# Substitutions in a minibinder against a HAD family phosphatase

The target is a HAD family phosphatase from a Chloroflexota bacterium.

Target sequence: MPKGAVIFDMDGVITDSEPLYGQAVNVVLHGLGHHMSDEDHAAIMGSSIDYTWEWVIKRYNLHGDVAHWKREYDKAVVDLLSANVEPAPGLYALLDRLETAKCKIGLATSSQLNWVEAVLKRLKVDGRFKAIASTEMVREAKPAPDLYLLAARKLDAPPKECVAIEDTPRGIMSAKAAGMTTIAVRTPSTAHMDISQADHVIDSLDKFDLRWLKD

Starting binder sequence: SNLSWAKTEFEILKEYLGSQFKKLIKALKGKSLEERKEIAKDFFEYQAKALDAVKKNFLEQLEKDQ

All structures and outcomes here are computed predictions rather than measurements, and real binding may differ.

## Helix 1 and the surface around target Pro143 and Met173

The first trial changes binder glutamate 9 to leucine, isoleucine 12 to proline and aspartate 42 to glutamate. Predicted affinity decreases. In the starting design, helix 1 rests Glu9 against target Met173 and sets Ile12 among target Pro143, Pro169, Arg170 and Met173, while Asp42 on helix 2 pairs with target Arg139. The variant cannot be placed reliably. Proline may distort helix 1, but its effect is not isolated.

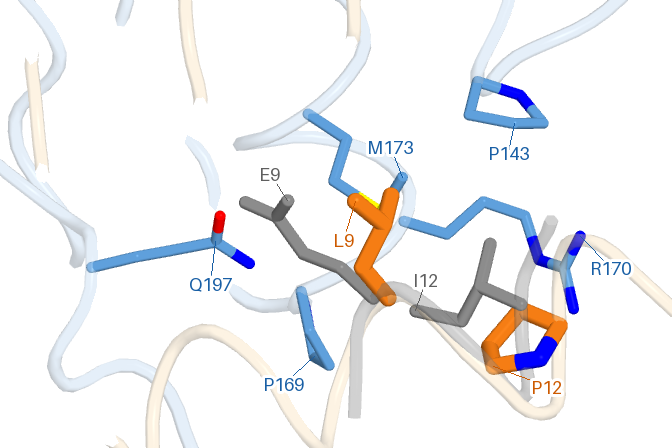
Isoleucine 12 to proline and glutamate 9 to leucine, overlaid on the earlier pose near target Pro143, Pro169 and Met173, with old side chains gray, new ones orange and target residues blue. In every panel, a dashed line is a polar contact in that particular model; some don't hold up in repeat predictions, and the text doesn't count them.

Changing isoleucine 12 to valine, glycine 18 to glutamine and glutamine 61 to lysine also decreases predicted affinity, so the starting design remains the current lead. There, Gly18 has no stable contact and Gln61 lies against target Gln197. The variant's binding mode is uncertain, although the shorter valine might fill the largely nonpolar site of Ile12 less completely.

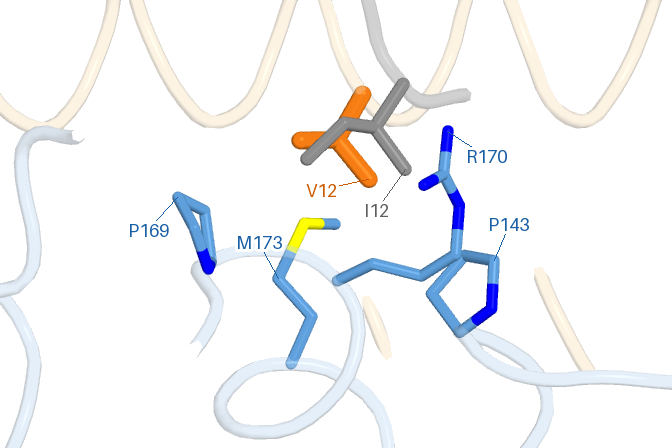
Isoleucine 12 to valine, with target Pro143, Pro169, Arg170 and Met173.

With tyrosine 16 to histidine alone, predicted affinity increases, and the variant becomes the current lead. Both rings touch target Pro143 and hydrogen-bond to target Glu140, but histidine also rests against that glutamate. Binder Gln20 now leans on it too and Gln47 hydrogen-bonds to it, while Glu9 gains a hydrogen bond to target Gln197. The smaller ring may let its neighbours settle around this target loop.

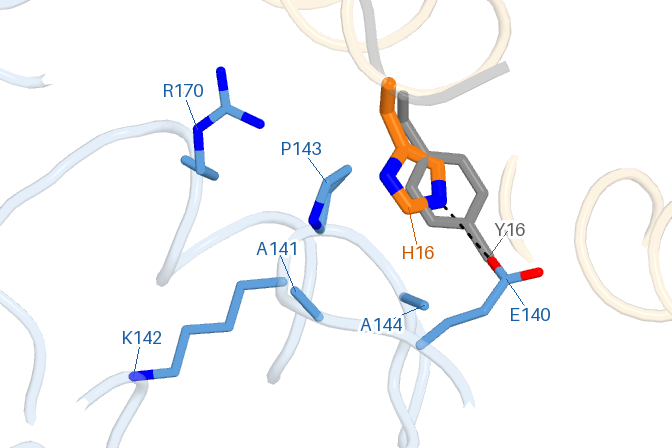
Tyrosine 16 to histidine, with the target loop from Glu140 to Ala144 and target Arg170.

## The target's Glu140 loop and neighbouring nonpolar patch

The next trial combines glutamate 9 to lysine with tyrosine 46 to glutamine, and predicted affinity decreases sharply. In the current lead, Glu9 contacts target Met173 and Gln197, while Tyr46 on helix 2 covers target Arg139 and Glu140 and hydrogen-bonds to target Asp146. No dependable arrangement emerges for the variant, so the charge reversal, the missing ring or both could be responsible.

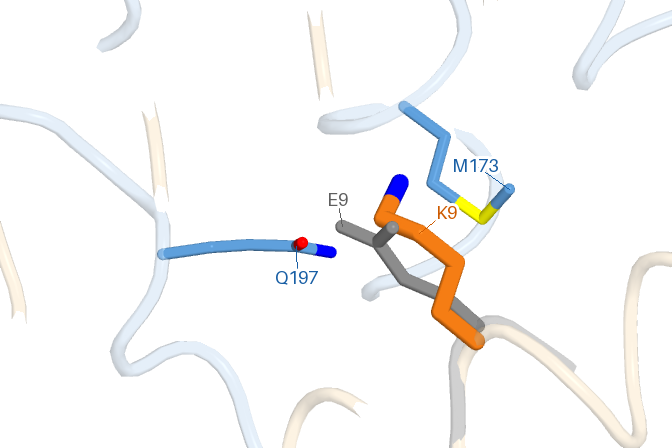
Glutamate 9 to lysine, overlaid on the earlier pose beside target Met173 and Gln197.

Shortening glutamine 47 to asparagine decreases predicted affinity. Gln47 hydrogen-bonds to target Glu140, whereas Asn47 makes no lasting contact, probably because its amide is a methylene short of reaching. The hydrogen bond from binder His16 to target Glu140 also disappears, as do the contacts of binder Glu9 with target Gln197. Even a conservative substitution can thus alter contacts elsewhere.

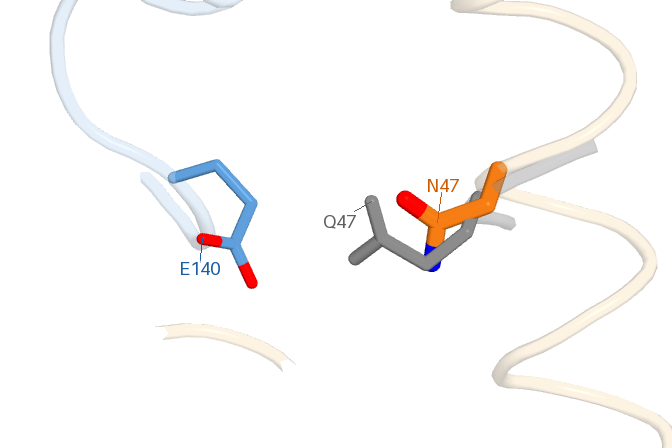
Glutamine 47 to asparagine, with target Glu140.

Tryptophan 5 to histidine, glutamate 15 to aspartate and alanine 53 to isoleucine together produce a large decrease in predicted affinity. Beforehand, Trp5 makes a backbone hydrogen bond with target Asp194, Glu15 forms a salt bridge with target Arg170, and Ala53 meets target Ala177. A shorter acid might strain the bridge, and a branched side chain might crowd the target alanine, but without a trustworthy model of the variant complex these remain conjectures.

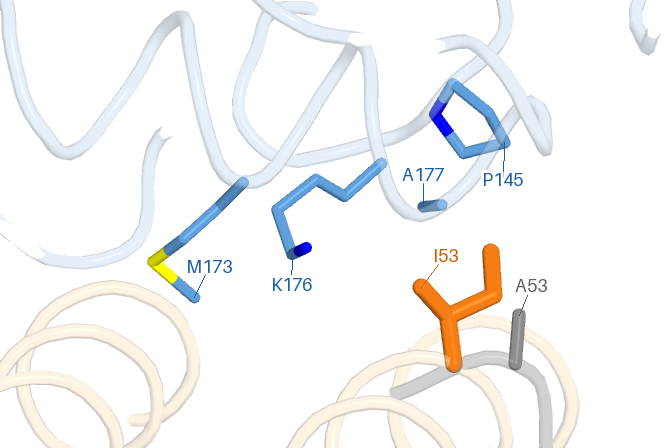
Alanine 53 to isoleucine, overlaid on the earlier pose near target Pro145, Lys176 and Ala177.

When glutamate 9 to phenylalanine is paired with alanine 50 to phenylalanine, predicted affinity increases greatly, and both substitutions enter the current lead. Phe9 stays against target Met173 but gives up target Gln197, and binder Ser4 loses its hydrogen bond to target Asp194. On helix 2, where Ala50 makes no consistent contact, Phe50 spreads across target Pro143, Ala144 and Pro145, and binder Tyr46 gains closer contact with target Asp146. Covering this nonpolar patch is a plausible source of the gain, though neither substitution is tested alone.

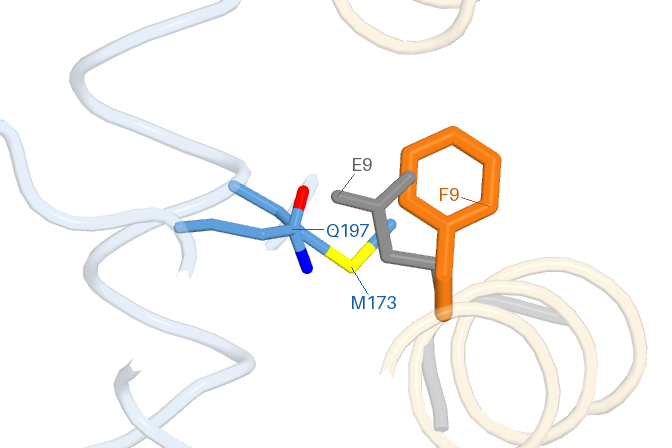
Glutamate 9 to phenylalanine, with target Met173 and Gln197.

## Polar contacts along both binder helices

Threonine 8 to aspartate with tyrosine 46 to phenylalanine decreases predicted affinity. Thr8 sits against target Pro169, whereas Asp8 only grazes target Asp194, another acid. Phe46 keeps the ring contacts but lacks the hydroxyl that bonds to target Asp146. Either loss may matter, and the return of the bond between binder Ser4 and target Asp194 does not compensate.

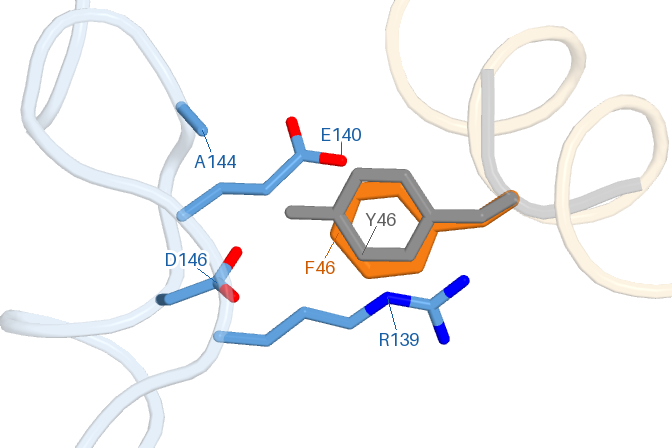
Tyrosine 46 to phenylalanine, with target Arg139, Glu140 and Asp146.

The following trial changes glutamine 20 to lysine and glutamine 61 to threonine. Predicted affinity again decreases. Locally both look favorable: Lys20 adds a salt bridge to the existing contact with target Glu140, and Thr61 hydrogen-bonds to target Gln197, which Gln61 simply lies against. However, binder His16 no longer rests on target Glu140, and binder Asn57 loses its hydrogen bond to the backbone of target Lys176. These indirect losses may outweigh the new interactions.

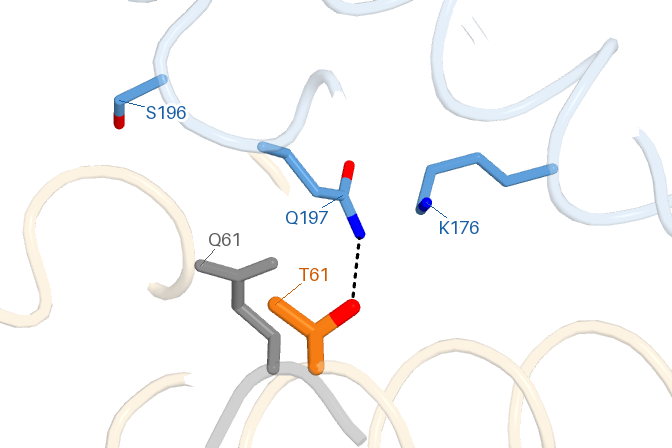
Glutamine 61 to threonine, with target Lys176, Ser196 and Gln197.

After glutamine 47 to leucine and alanine 53 to aspartate, predicted affinity decreases markedly. Leucine cannot keep the hydrogen bond to target Glu140, and binder His16 also parts from that residue, although binder Lys23 gains a salt bridge to it. Asp53 still touches target Ala177, but holding a carboxylate against a methyl group probably carries a desolvation cost.

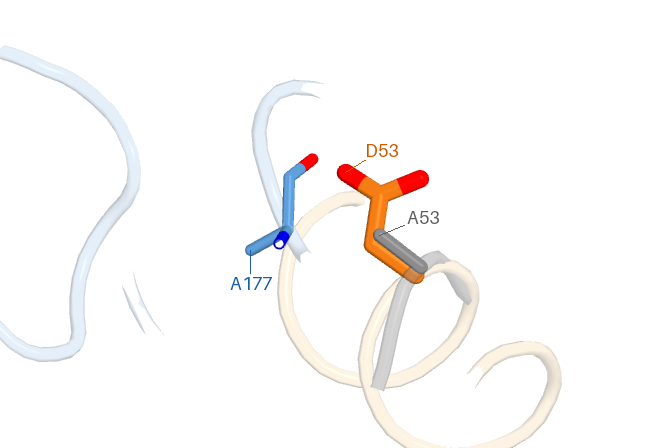
Alanine 53 to aspartate, with target Ala177.

Combining glutamate 15 to asparagine with lysine 64 to alanine brings a steep decrease in predicted affinity. Neither new residue engages the target, so the salt bridges from Glu15 to target Arg170 and from Lys64 to target Asp199 vanish. Around target Glu140, binder His16 withdraws while Gln20 and Lys23 form polar contacts. Any relief from removing Lys64 from beside the similarly charged target Lys176 appears insufficient.

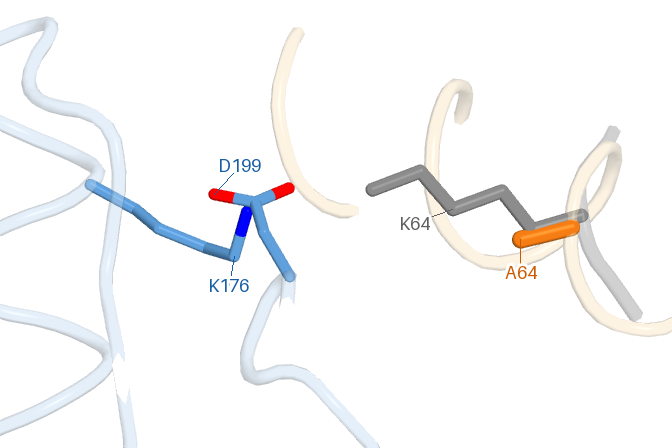
Lysine 64 to alanine, with target Lys176 and Asp199.

## Aromatic contacts from target Arg139 to Asp146

Phenylalanine 9 to glycine, glutamate 11 to lysine and histidine 16 to tyrosine are tried together. Predicted affinity increases, and all three carry forward into the current lead. Gly9 only brushes target Met173, suggesting that the Phe9 ring is dispensable, and position 11 has no persistent contact before or after. Tyr16 keeps target Pro143 and trades target Glu140 for Ala144. That glutamate loses its bond to binder Gln47 but gains a hydrogen bond from Gln20 and a salt bridge from Lys23, while binder Ser4 regains target Asp194. The contacts do not reveal which substitution drives the increase.

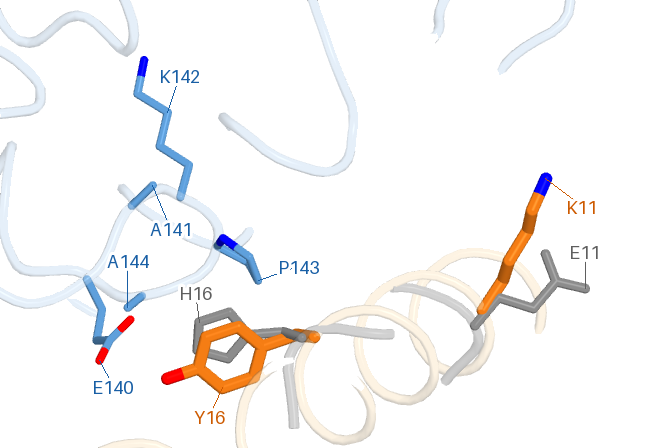
Histidine 16 to tyrosine and glutamate 11 to lysine, with the target loop from Glu140 to Ala144.

With glutamate 15 to alanine, glutamine 20 to arginine and phenylalanine 50 to methionine, predicted affinity decreases strongly. Ala15 forfeits the bridge to target Arg170. Met50 retains target Pro143 and Ala144 but misses target Pro145 and Ala177, both covered by Phe50 in the current lead. Arg20 pairs with target Glu140, which also gains a hydrogen bond from binder Tyr16, but it brings positive charge close to target Arg139. Binder Lys23 loses its bridge and Tyr46 slips off target Arg139, so several causes are possible.

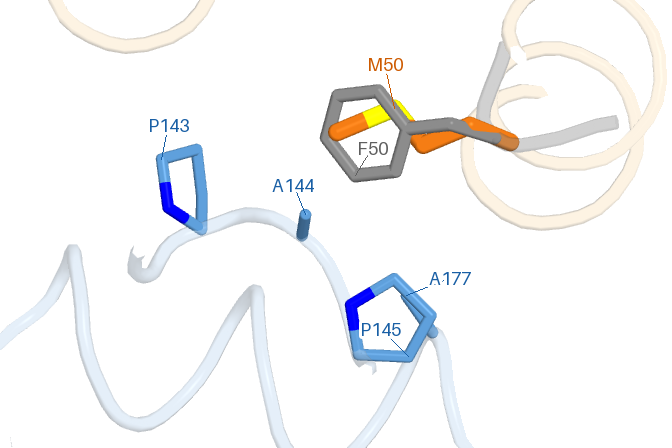
Phenylalanine 50 to methionine, with target Pro143, Ala144, Pro145 and Ala177.

Enlarging tyrosine 46 to tryptophan and phenylalanine 50 to tyrosine greatly decreases predicted affinity. Tyr50 preserves the phenylalanine's contacts and adds a hydrogen bond to the backbone of target Pro143, and binder Gln61 gains one to the backbone of target Ser196. Trp46, however, lies on target Pro145 and Asp146, abandoning target Arg139, Glu140 and the hydrogen bond to Asp146. Binder Asp42 also loses its bridge to target Arg139. This points toward position 46, although burying the Tyr50 hydroxyl could also be costly.

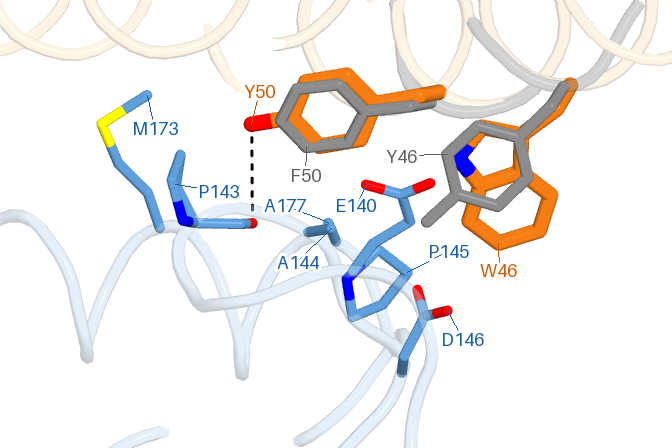
Phenylalanine 50 to tyrosine and tyrosine 46 to tryptophan, with target Glu140, Pro143, Pro145, Asp146 and Ala177.

Phenylalanine 43 to tryptophan with tyrosine 46 to glutamine decreases predicted affinity. Phe43 only skims target Arg139, and Trp43 makes no regular contact. Gln46 hydrogen-bonds to target Arg139 and still touches target Glu140, but it leaves target Asp146, and the salt bridge from binder Asp42 is again lost. A flexible amide seems to replace only part of what tyrosine provides.

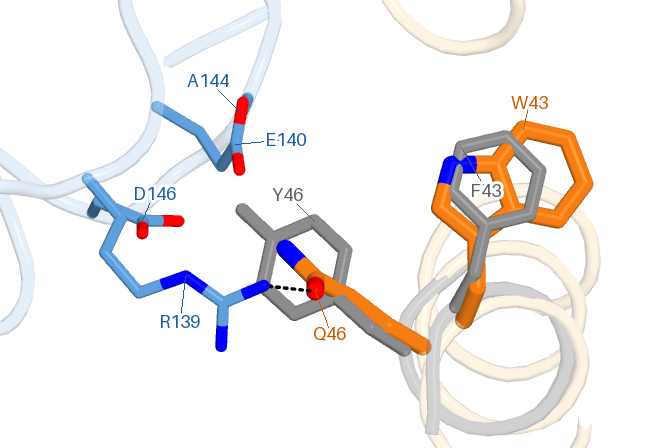
Tyrosine 46 to glutamine and phenylalanine 43 to tryptophan, with target Arg139, Glu140 and Asp146.

## The interface as a whole

The best design overall carries glutamate 9 to glycine, glutamate 11 to lysine and alanine 50 to phenylalanine, with position 16 back at its original tyrosine. Its predicted affinity is far higher than that of the starting design, and its interface is modelled with confidence.

Final binder sequence: SNLSWAKTGFKILKEYLGSQFKKLIKALKGKSLEERKEIAKDFFEYQAKFLDAVKKNFLEQLEKDQ

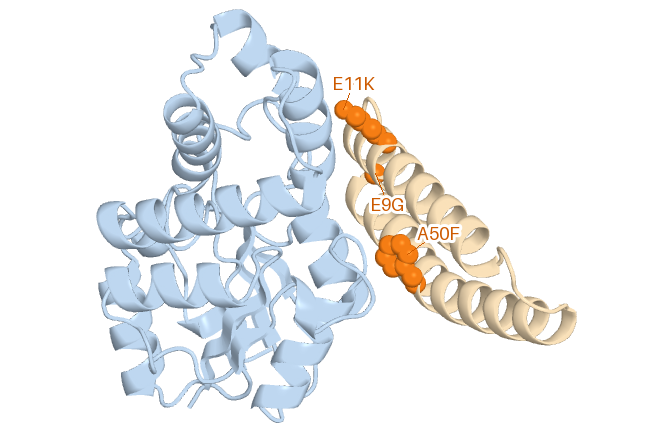
The final complex, with the target pale blue, the binder pale orange and side chains that differ from the start as orange spheres.

The predictions favor a binder that covers the nonpolar surface around target Pro143, Pro145, Met173 and Ala177, using isoleucine at position 12, phenylalanine at 50 and a small alanine at 53. They favor tyrosine at 46, whose ring lies over target Arg139 and Glu140 while its hydroxyl reaches target Asp146. Around this core they favor complementary charges, with binder Glu15, Asp42 and Lys64 facing target Arg170, Arg139 and Asp199, respectively. Target Glu140 accepts varying polar partners from binder positions 16, 20, 23 and 47. Position 16 can be histidine or tyrosine depending on context, and position 9 needs no large side chain.

The predictions disfavor designs with proline or valine at 12, a bulky or charged residue at 53, replacements for Tyr46 or Phe50, or polar side chains shortened out of reach of their partners. Most of these preferences are inferred from combined substitutions. Across the trials, a new hydrogen bond or salt bridge often fails to increase predicted affinity when established contacts are lost alongside it.